# Fitting a nanobody to endoribonuclease YbeY

A surface that mixes aromatic rings, charged groups and a glycine-rich loop poses a double problem. A binder must cover the nonpolar atoms without crowding them, while replacing the hydrogen bonds that buried polar groups would otherwise make with water. Here that surface belonged to endoribonuclease YbeY from Candidatus Manganitrophaceae bacterium, and the binder was a nanobody.

Target sequence: MIQVRNWTRQILLLQKFENGEVNVIFVNNRRIRDYNRDYRKIDRATDVLSFPMREGFGGDLHPDFLGDVMISLEMTEAEAKSYARAMDEQLLILLIHGILHLMGYDHEGSEAEEKKMIRRERFILKKIQDRSRGI

Starting nanobody: QVQLQESGGGLVQAGGSLRLSCTYSGQTFNIAAMGWFRQAPGKERETVATILGPSGYTQYADAVKGRFTISRDNAKDTVYLEMNSLKPEDTAVYYCASGGYIRGTLKPTNWGQGTQVTVSS

Predicted starting complex, target first:
Amino acid sequence: MIQVRNWTRQILLLQKFENGEVNVIFVNNRRIRDYNRDYRKIDRATDVLSFPMREGFGGDLHPDFLGDVMISLEMTEAEAKSYARAMDEQLLILLIHGILHLMGYDHEGSEAEEKKMIRRERFILKKIQDRSRGI
Amino acid sequence: QVQLQESGGGLVQAGGSLRLSCTYSGQTFNIAAMGWFRQAPGKERETVATILGPSGYTQYADAVKGRFTISRDNAKDTVYLEMNSLKPEDTAVYYCASGGYIRGTLKPTNWGQGTQVTVSS
């Protein structure tokens, strides 16, 4: 998807990692449930999973590879309908969330860390949406 | 516990080829990466090639780019290292390793016993 590639580059630029590399993987609910169970021990579907890979295992070979973001398009569509949002807006929200997790943001940590992540998500979303409208 | 078994090492002349295999078994959930590492006598262990995540993103040490290929066959629970145009400096014990997430960081969690590769001039 050309739009996801463009959004990913914009997110990385805003995060000051313009040379960073992210793979975005689209799956169904069944597939993402399997990954969530196998890696998080939570046997249910989720909207997005992040696999940070910048550090640790073989990290000296891939300093610019941030990792994988996996998104369920089925859950994205269901959430878009539930929030009365366009599908592409919901997808962008999940993409921002996934990439920030690759970069070490943690909304499941302290209340302060959660608020920091939410503020950054909102900032990035607004910047990308303003750019799309030519503002 | 994940168990890793390497095979395919041996003696080969410079310019030759070998294929290493690493079969993993046991508790194979939480394997987020596989890699090949090597250690020559008197040297530190170094990363040779990795295959990462659901995407299968591959990386190679500069010394082996264009000559070595890592691949993964999940149906056989096996990772491979195809080694071509071998040089005497490739002589080392080659180790397979698996990676998993510990406190959110991808780290090596299991190591094979190693297989000797000797490249004669």

All structures and effects on binding described here came from computation rather than experiment. Residues are numbered sequentially along each chain, not by an antibody convention.

In the starting model, the nanobody's first binding loop, CDR1, lay against target Y39 and K41. CDR2 reached the target's strand residues N23, F51, D68 and M70, and CDR3 met target F51 and P52. All three loops and the framework surrounded target F57. Each trial began from the best design so far, and only improvements were carried forward.

## The flanks of CDR1 and the neighbouring loops

Trial 1 introduced G35M+Y101D, and with these applied, predicted binding was greatly reduced. Binder G35 had grazed target F57, while binder Y101 had rested on target F51 and P52 and hydrogen-bonded to the P52 backbone. The variant could not be placed reliably on the target. Either added bulk at 35 or the exchange of a ring for a charge at 101 could have been responsible.

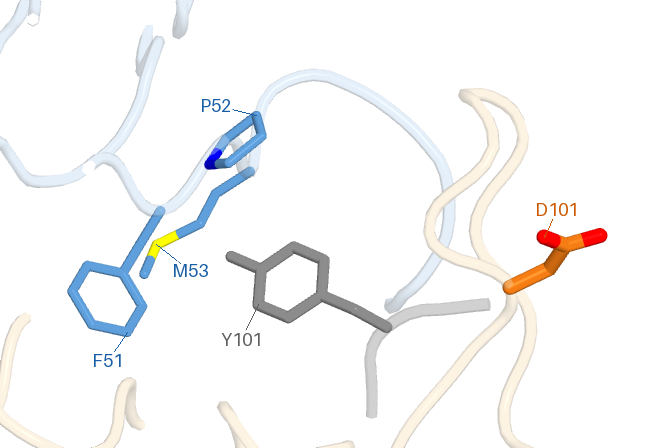
Y101D is laid onto the earlier pose, with the old side chain gray, the new one orange and target F51, P52 and M53 blue. Each close-up shows one of several predicted models, with close polar atoms joined by dashes; the text goes by what most predictions agree on, which may be fewer bonds.

In trial 2, M34R+R103G made the nanobody stick more tightly in the prediction. Binder residue 34 only brushed target F57 before and after, and residue 103 had no lasting target contact in either form. The contacts therefore did not explain the gain. Both substitutions were carried forward.

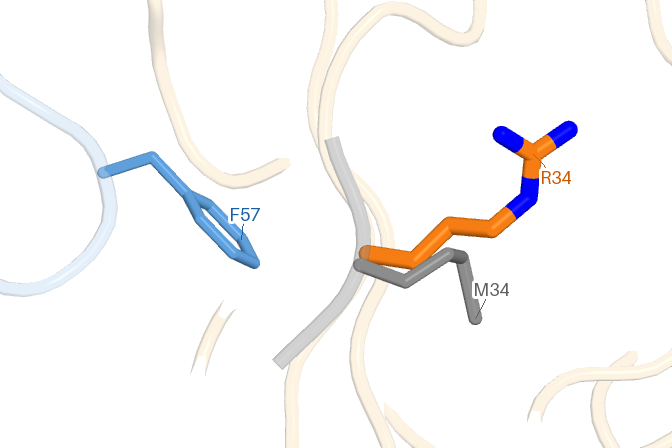
M34R is shown beside target F57.

Trial 3 tested N30G+S55A, and the best design so far remained the better predicted binder. Binder G30 preserved the backbone hydrogen bond to target D38. Binder S55, however, had hydrogen-bonded to target N23 and D68, whereas alanine merely touched target I25. Loss of the hydroxyl was the likelier cause, although it was not tested alone.

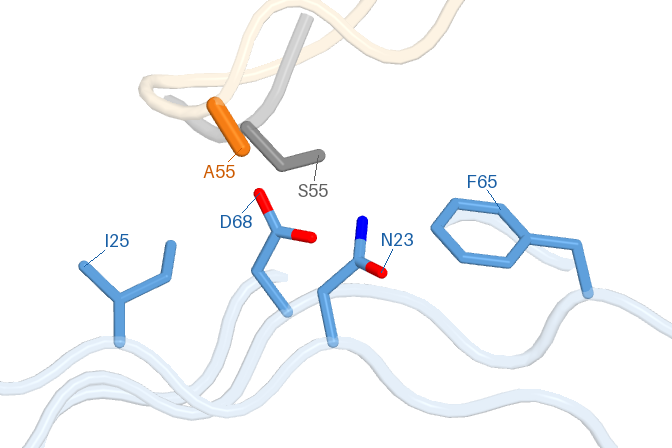
S55A is shown among target N23, I25, F65 and D68.

## Around target F57

After G35P+L106F in trial 4, computed affinity was sharply reduced. Binder G35 had lain at the edge of target F57, and binder L106 against target M53 and F57. No dependable arrangement emerged for the variant. Proline may have distorted the backbone, or phenylalanine may have overfilled the leucine's space.

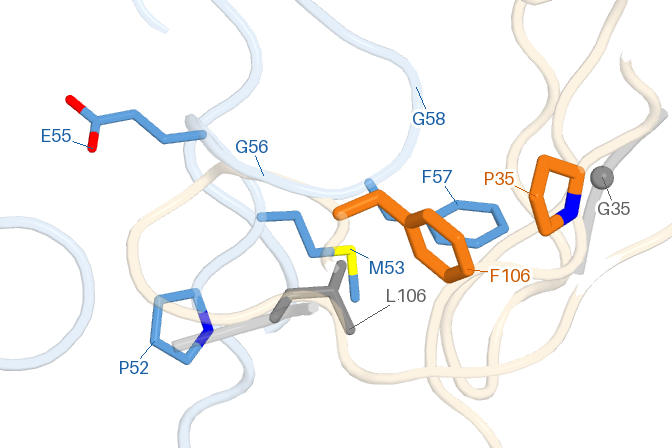
G35P+L106F is laid onto the earlier pose near target M53, F57 and G58.

With A33L applied in trial 5, binding was predicted to weaken. Both alanine and leucine contacted target F57. Binder N30 gained contact with target Y39, but framework residues F37 and T47 lost their hold on target G58, including a hydrogen bond from T47. The larger side chain probably nudged the target loop away from the framework.

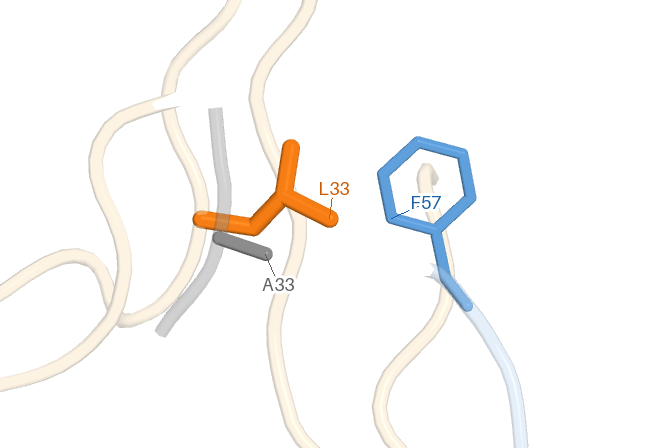
A33L is shown beside target F57.

## The target's helix and adjoining strands

In trial 6, P54V+G104P made the modelled nanobody stick far less tightly. Binder P54 had nestled among target Y35, F51, D68 and M70, while binder G104 had skimmed target P52. The variant's position on the target was uncertain. Because proline restricts the backbone, either removing or adding one could have reshaped a loop.

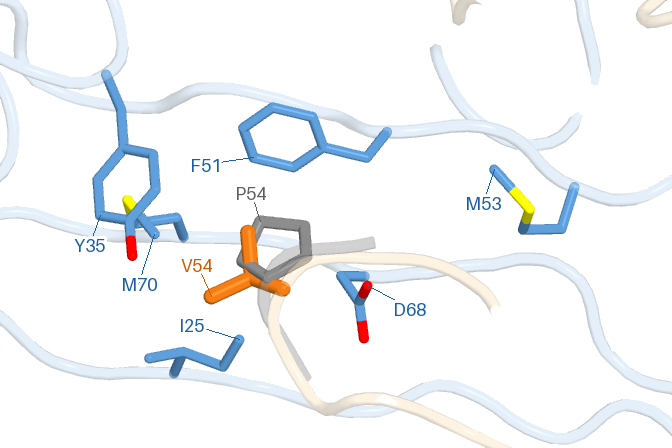
P54V is shown among target Y35, F51, D68 and M70.

Trial 7, N30P+I31L, left the best design so far ahead in predicted binding. Binder residue 30 lost its backbone hydrogen bond to target D38, consistent with proline's constrained shape and lack of an amide hydrogen. Binder L31 reached target Y35 and binder P54 reached target I25, but binder F29 and A32 parted from target K41 and Y39, respectively. CDR1 seemed to have shifted unfavorably.

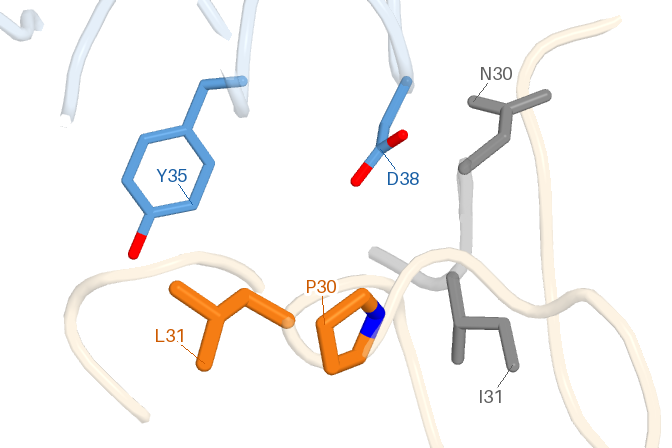
N30P+I31L is shown near target Y35 and D38, with the old binder laid onto the new pose.

Computed affinity after L52M+P54Y, in trial 8, was much lower. Binder M52 retained leucine's contact with target M53. Binder Y54 met target Y35 and Y39 but gave up F51, D68 and M70. Although binder Y101 gained target R40, contacts with target D38, K41 and G58 disappeared. Together with trial 6, this suggested that the compact proline ring suited its site, though neither trial isolated it.

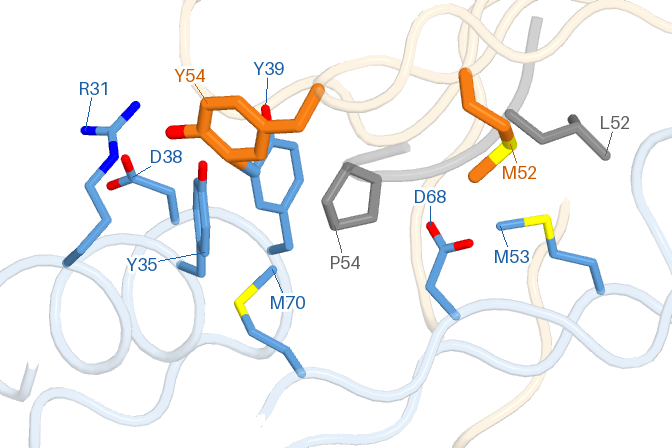
L52M+P54Y is shown with target Y35, Y39, M53, D68 and M70.

With F29W applied in trial 9, predicted binding was roughly maintained. Tryptophan kept the contact with target K41 and added one with D38. Extra contact here brought no evident benefit, and the substitution was not retained.

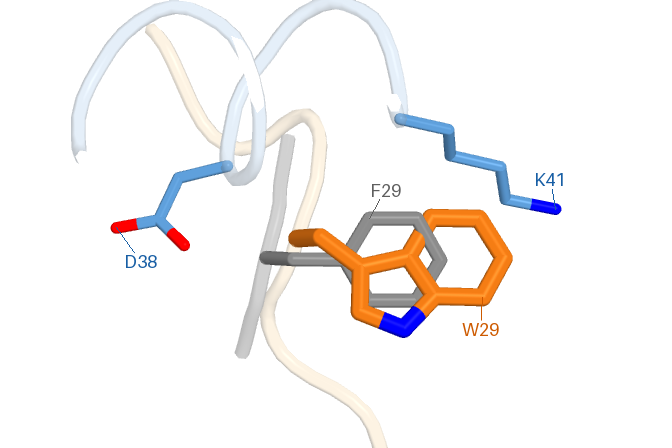
F29W is shown beside target D38 and K41.

In trial 10, N30T+A32R was predicted to make the nanobody hold on much less tightly. Binder R32 stayed against target Y39 and hydrogen-bonded to the target D38 backbone, but binder T30 lost the bond that N30 had made there. Binder F29 and F37 also separated from target K41 and G58. Accommodating the long arginine may have cost more than its bond returned, although threonine could also have contributed.

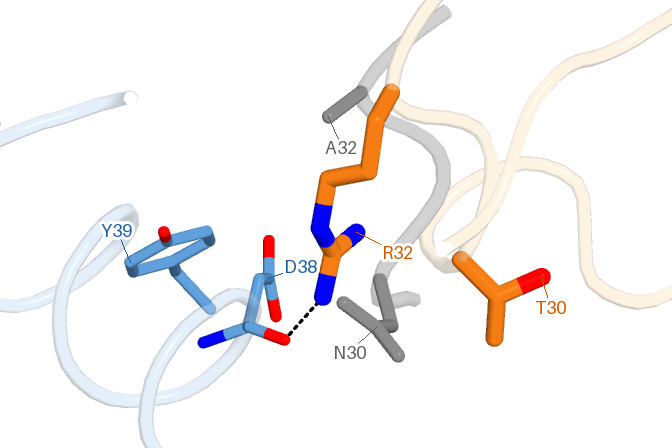
N30T+A32R is shown beside target D38 and Y39.

## CDR2 and CDR3 along the target loop

Against L52M+Y101F in trial 11, the best design so far stayed the stronger predicted binder. Binder M52 again contacted target M53. Binder F101 still covered target F51 and P52 and also touched Y39, but the hydrogen bond to the P52 backbone vanished, plausibly with the tyrosine hydroxyl. Contacts with target D38, K41 and G58 were lost as in trial 8, so the shared L52M may also have mattered.

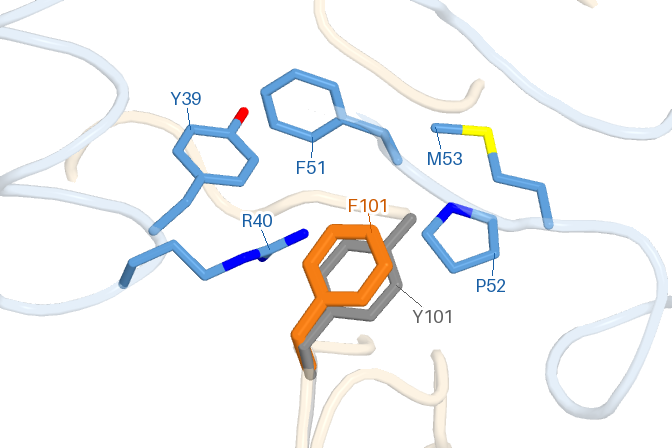
Y101F is shown among target Y39, F51 and P52.

After S55D+Y101F in trial 12, expected affinity fell steeply. The variant had no trustworthy placement, so only the old contacts offered clues. The pair removed hydroxyls from binder residues that had bonded to target N23, D68 and P52. Aspartate would also have brought negative charge beside target D68, making repulsion plausible.

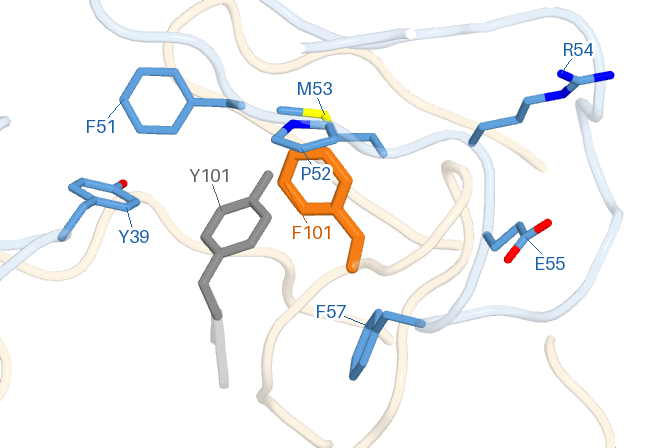
Y101F is laid onto the earlier pose near target Y39, F51, P52 and M53.

With K107F applied in trial 13, modelled binding was greatly reduced. Binder K107 had made only glancing contact with target F57, yet its replacement left no convincing complex. That contact did not explain so large a loss; an effect on the shape of CDR3 was one possibility.

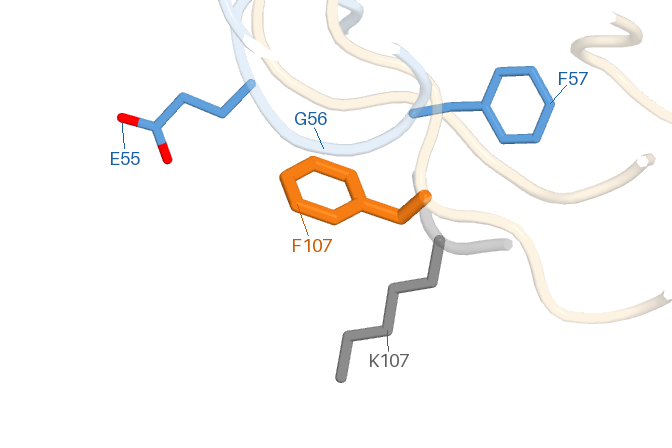
K107F is laid onto the earlier pose near target E55, G56 and F57.

## From the CDR1 rim to target F57

In trial 14, F29S+T58I made the nanobody stick more tightly in the model. Binder S29 left target K41 and only brushed D38 and Y39, while binder residue 58 had no persistent target contact before or after. Binder L52 gained contact with target F57, even as the backbone bond to target D38 and the framework contacts with target G58 were lost. The nanobody may have settled differently, but neither substitution could be credited alone. Both were kept.

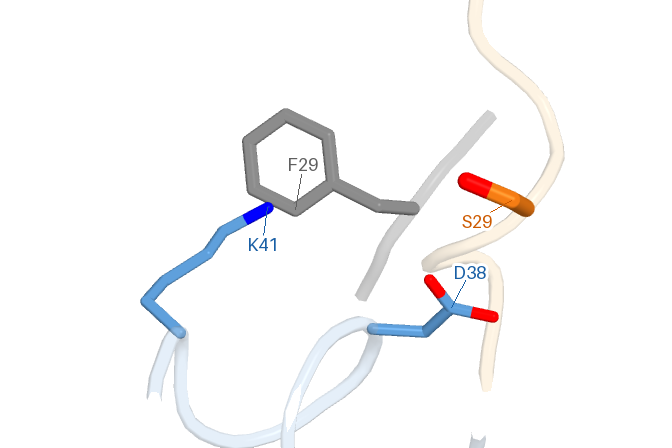
F29S is shown beside target D38 and K41.

Trial 15 introduced L52R, and the best design so far was outperformed in predicted binding. Arginine preserved leucine's contacts with target M53 and F57, added G58, and hydrogen-bonded to the backbone of each. Its hydrocarbon stem apparently did leucine's work, while its guanidinium group supplied donors to the loop's carbonyl oxygens. L52R was carried forward.

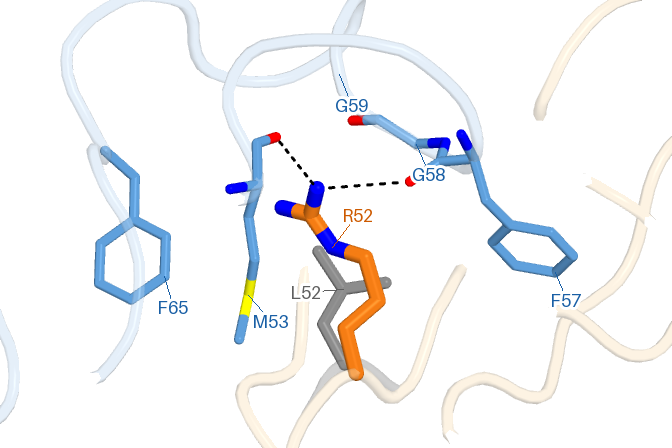
L52R is shown among target M53, F57, G58, G59 and F65.

Computed affinity after G35S, in trial 16, was reduced. Serine pressed against target F57, which glycine had scarcely reached, but binder T50 and R52 lost their packing against that residue, and binder T105 left target E55. Even a small side chain seemed to disturb the fit, in keeping with the paired trials containing methionine or proline here.

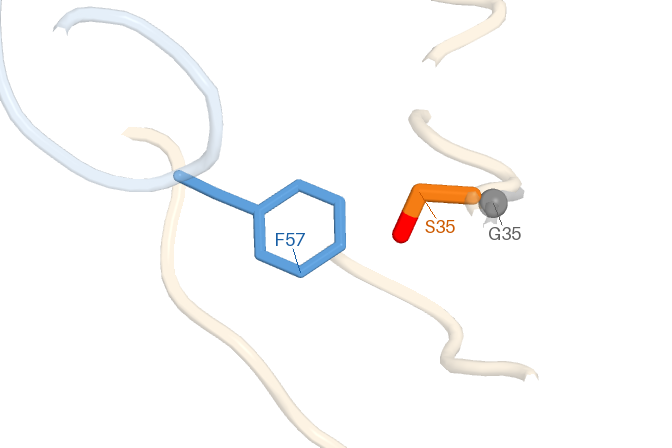
G35S is shown beside target F57.

With G99S applied in trial 17, binding was expected to weaken. Serine made fuller contact with target F57 than glycine had, while binder R52 lost its hydrogen bond to the target G58 backbone. The added atoms probably displaced the target loop.

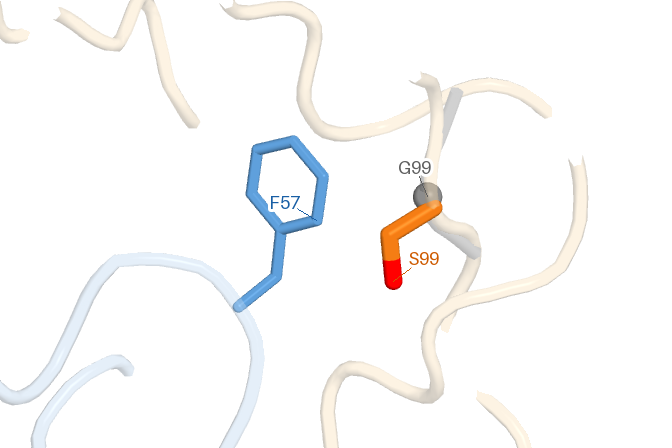
G99S is shown beside target F57.

## The whole interface

The best design overall came from trial 15 and carried F29S+M34R+L52R+T58I+R103G. It was predicted to bind far better than the starting nanobody, and its interface was modelled with confidence.

Final nanobody: QVQLQESGGGLVQAGGSLRLSCTYSGQTSNIAARGWFRQAPGKERETVATIRGPSGYIQYADAVKGRFTISRDNAKDTVYLEMNSLKPEDTAVYYCASGGYIGGTLKPTNWGQGTQVTVSS

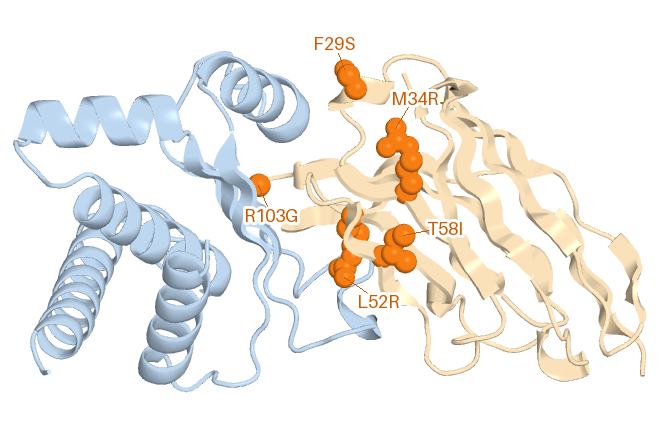
The final complex is shown with the target pale blue, the binder pale orange and the side chains that differ from the start as orange spheres.

The predictions favored a close enclosure of target F57 by binder A33, F37, T50, R52, A97, L106 and P108, with glycines at 35 and 99 leaving room. Arginine at 52, combining nonpolar contact with hydrogen bonds to the target backbone, gave the only gain traced to a single substitution. On the weaker evidence of paired substitutions, the predictions also favored compact proline at binder position 54, a small hydroxyl at 55 facing target N23 and D68, and tyrosine at 101 against target F51 and P52. Binder position 29 did not need an aromatic ring.

The changes to avoid were added bulk at binder positions 33, 35 and 99, phenylalanine at 107 and, less certainly, acidic residues at 55 or 101 and new prolines in the loops. Around target F57, the models favored bonding to the loop's backbone while leaving the ring its space.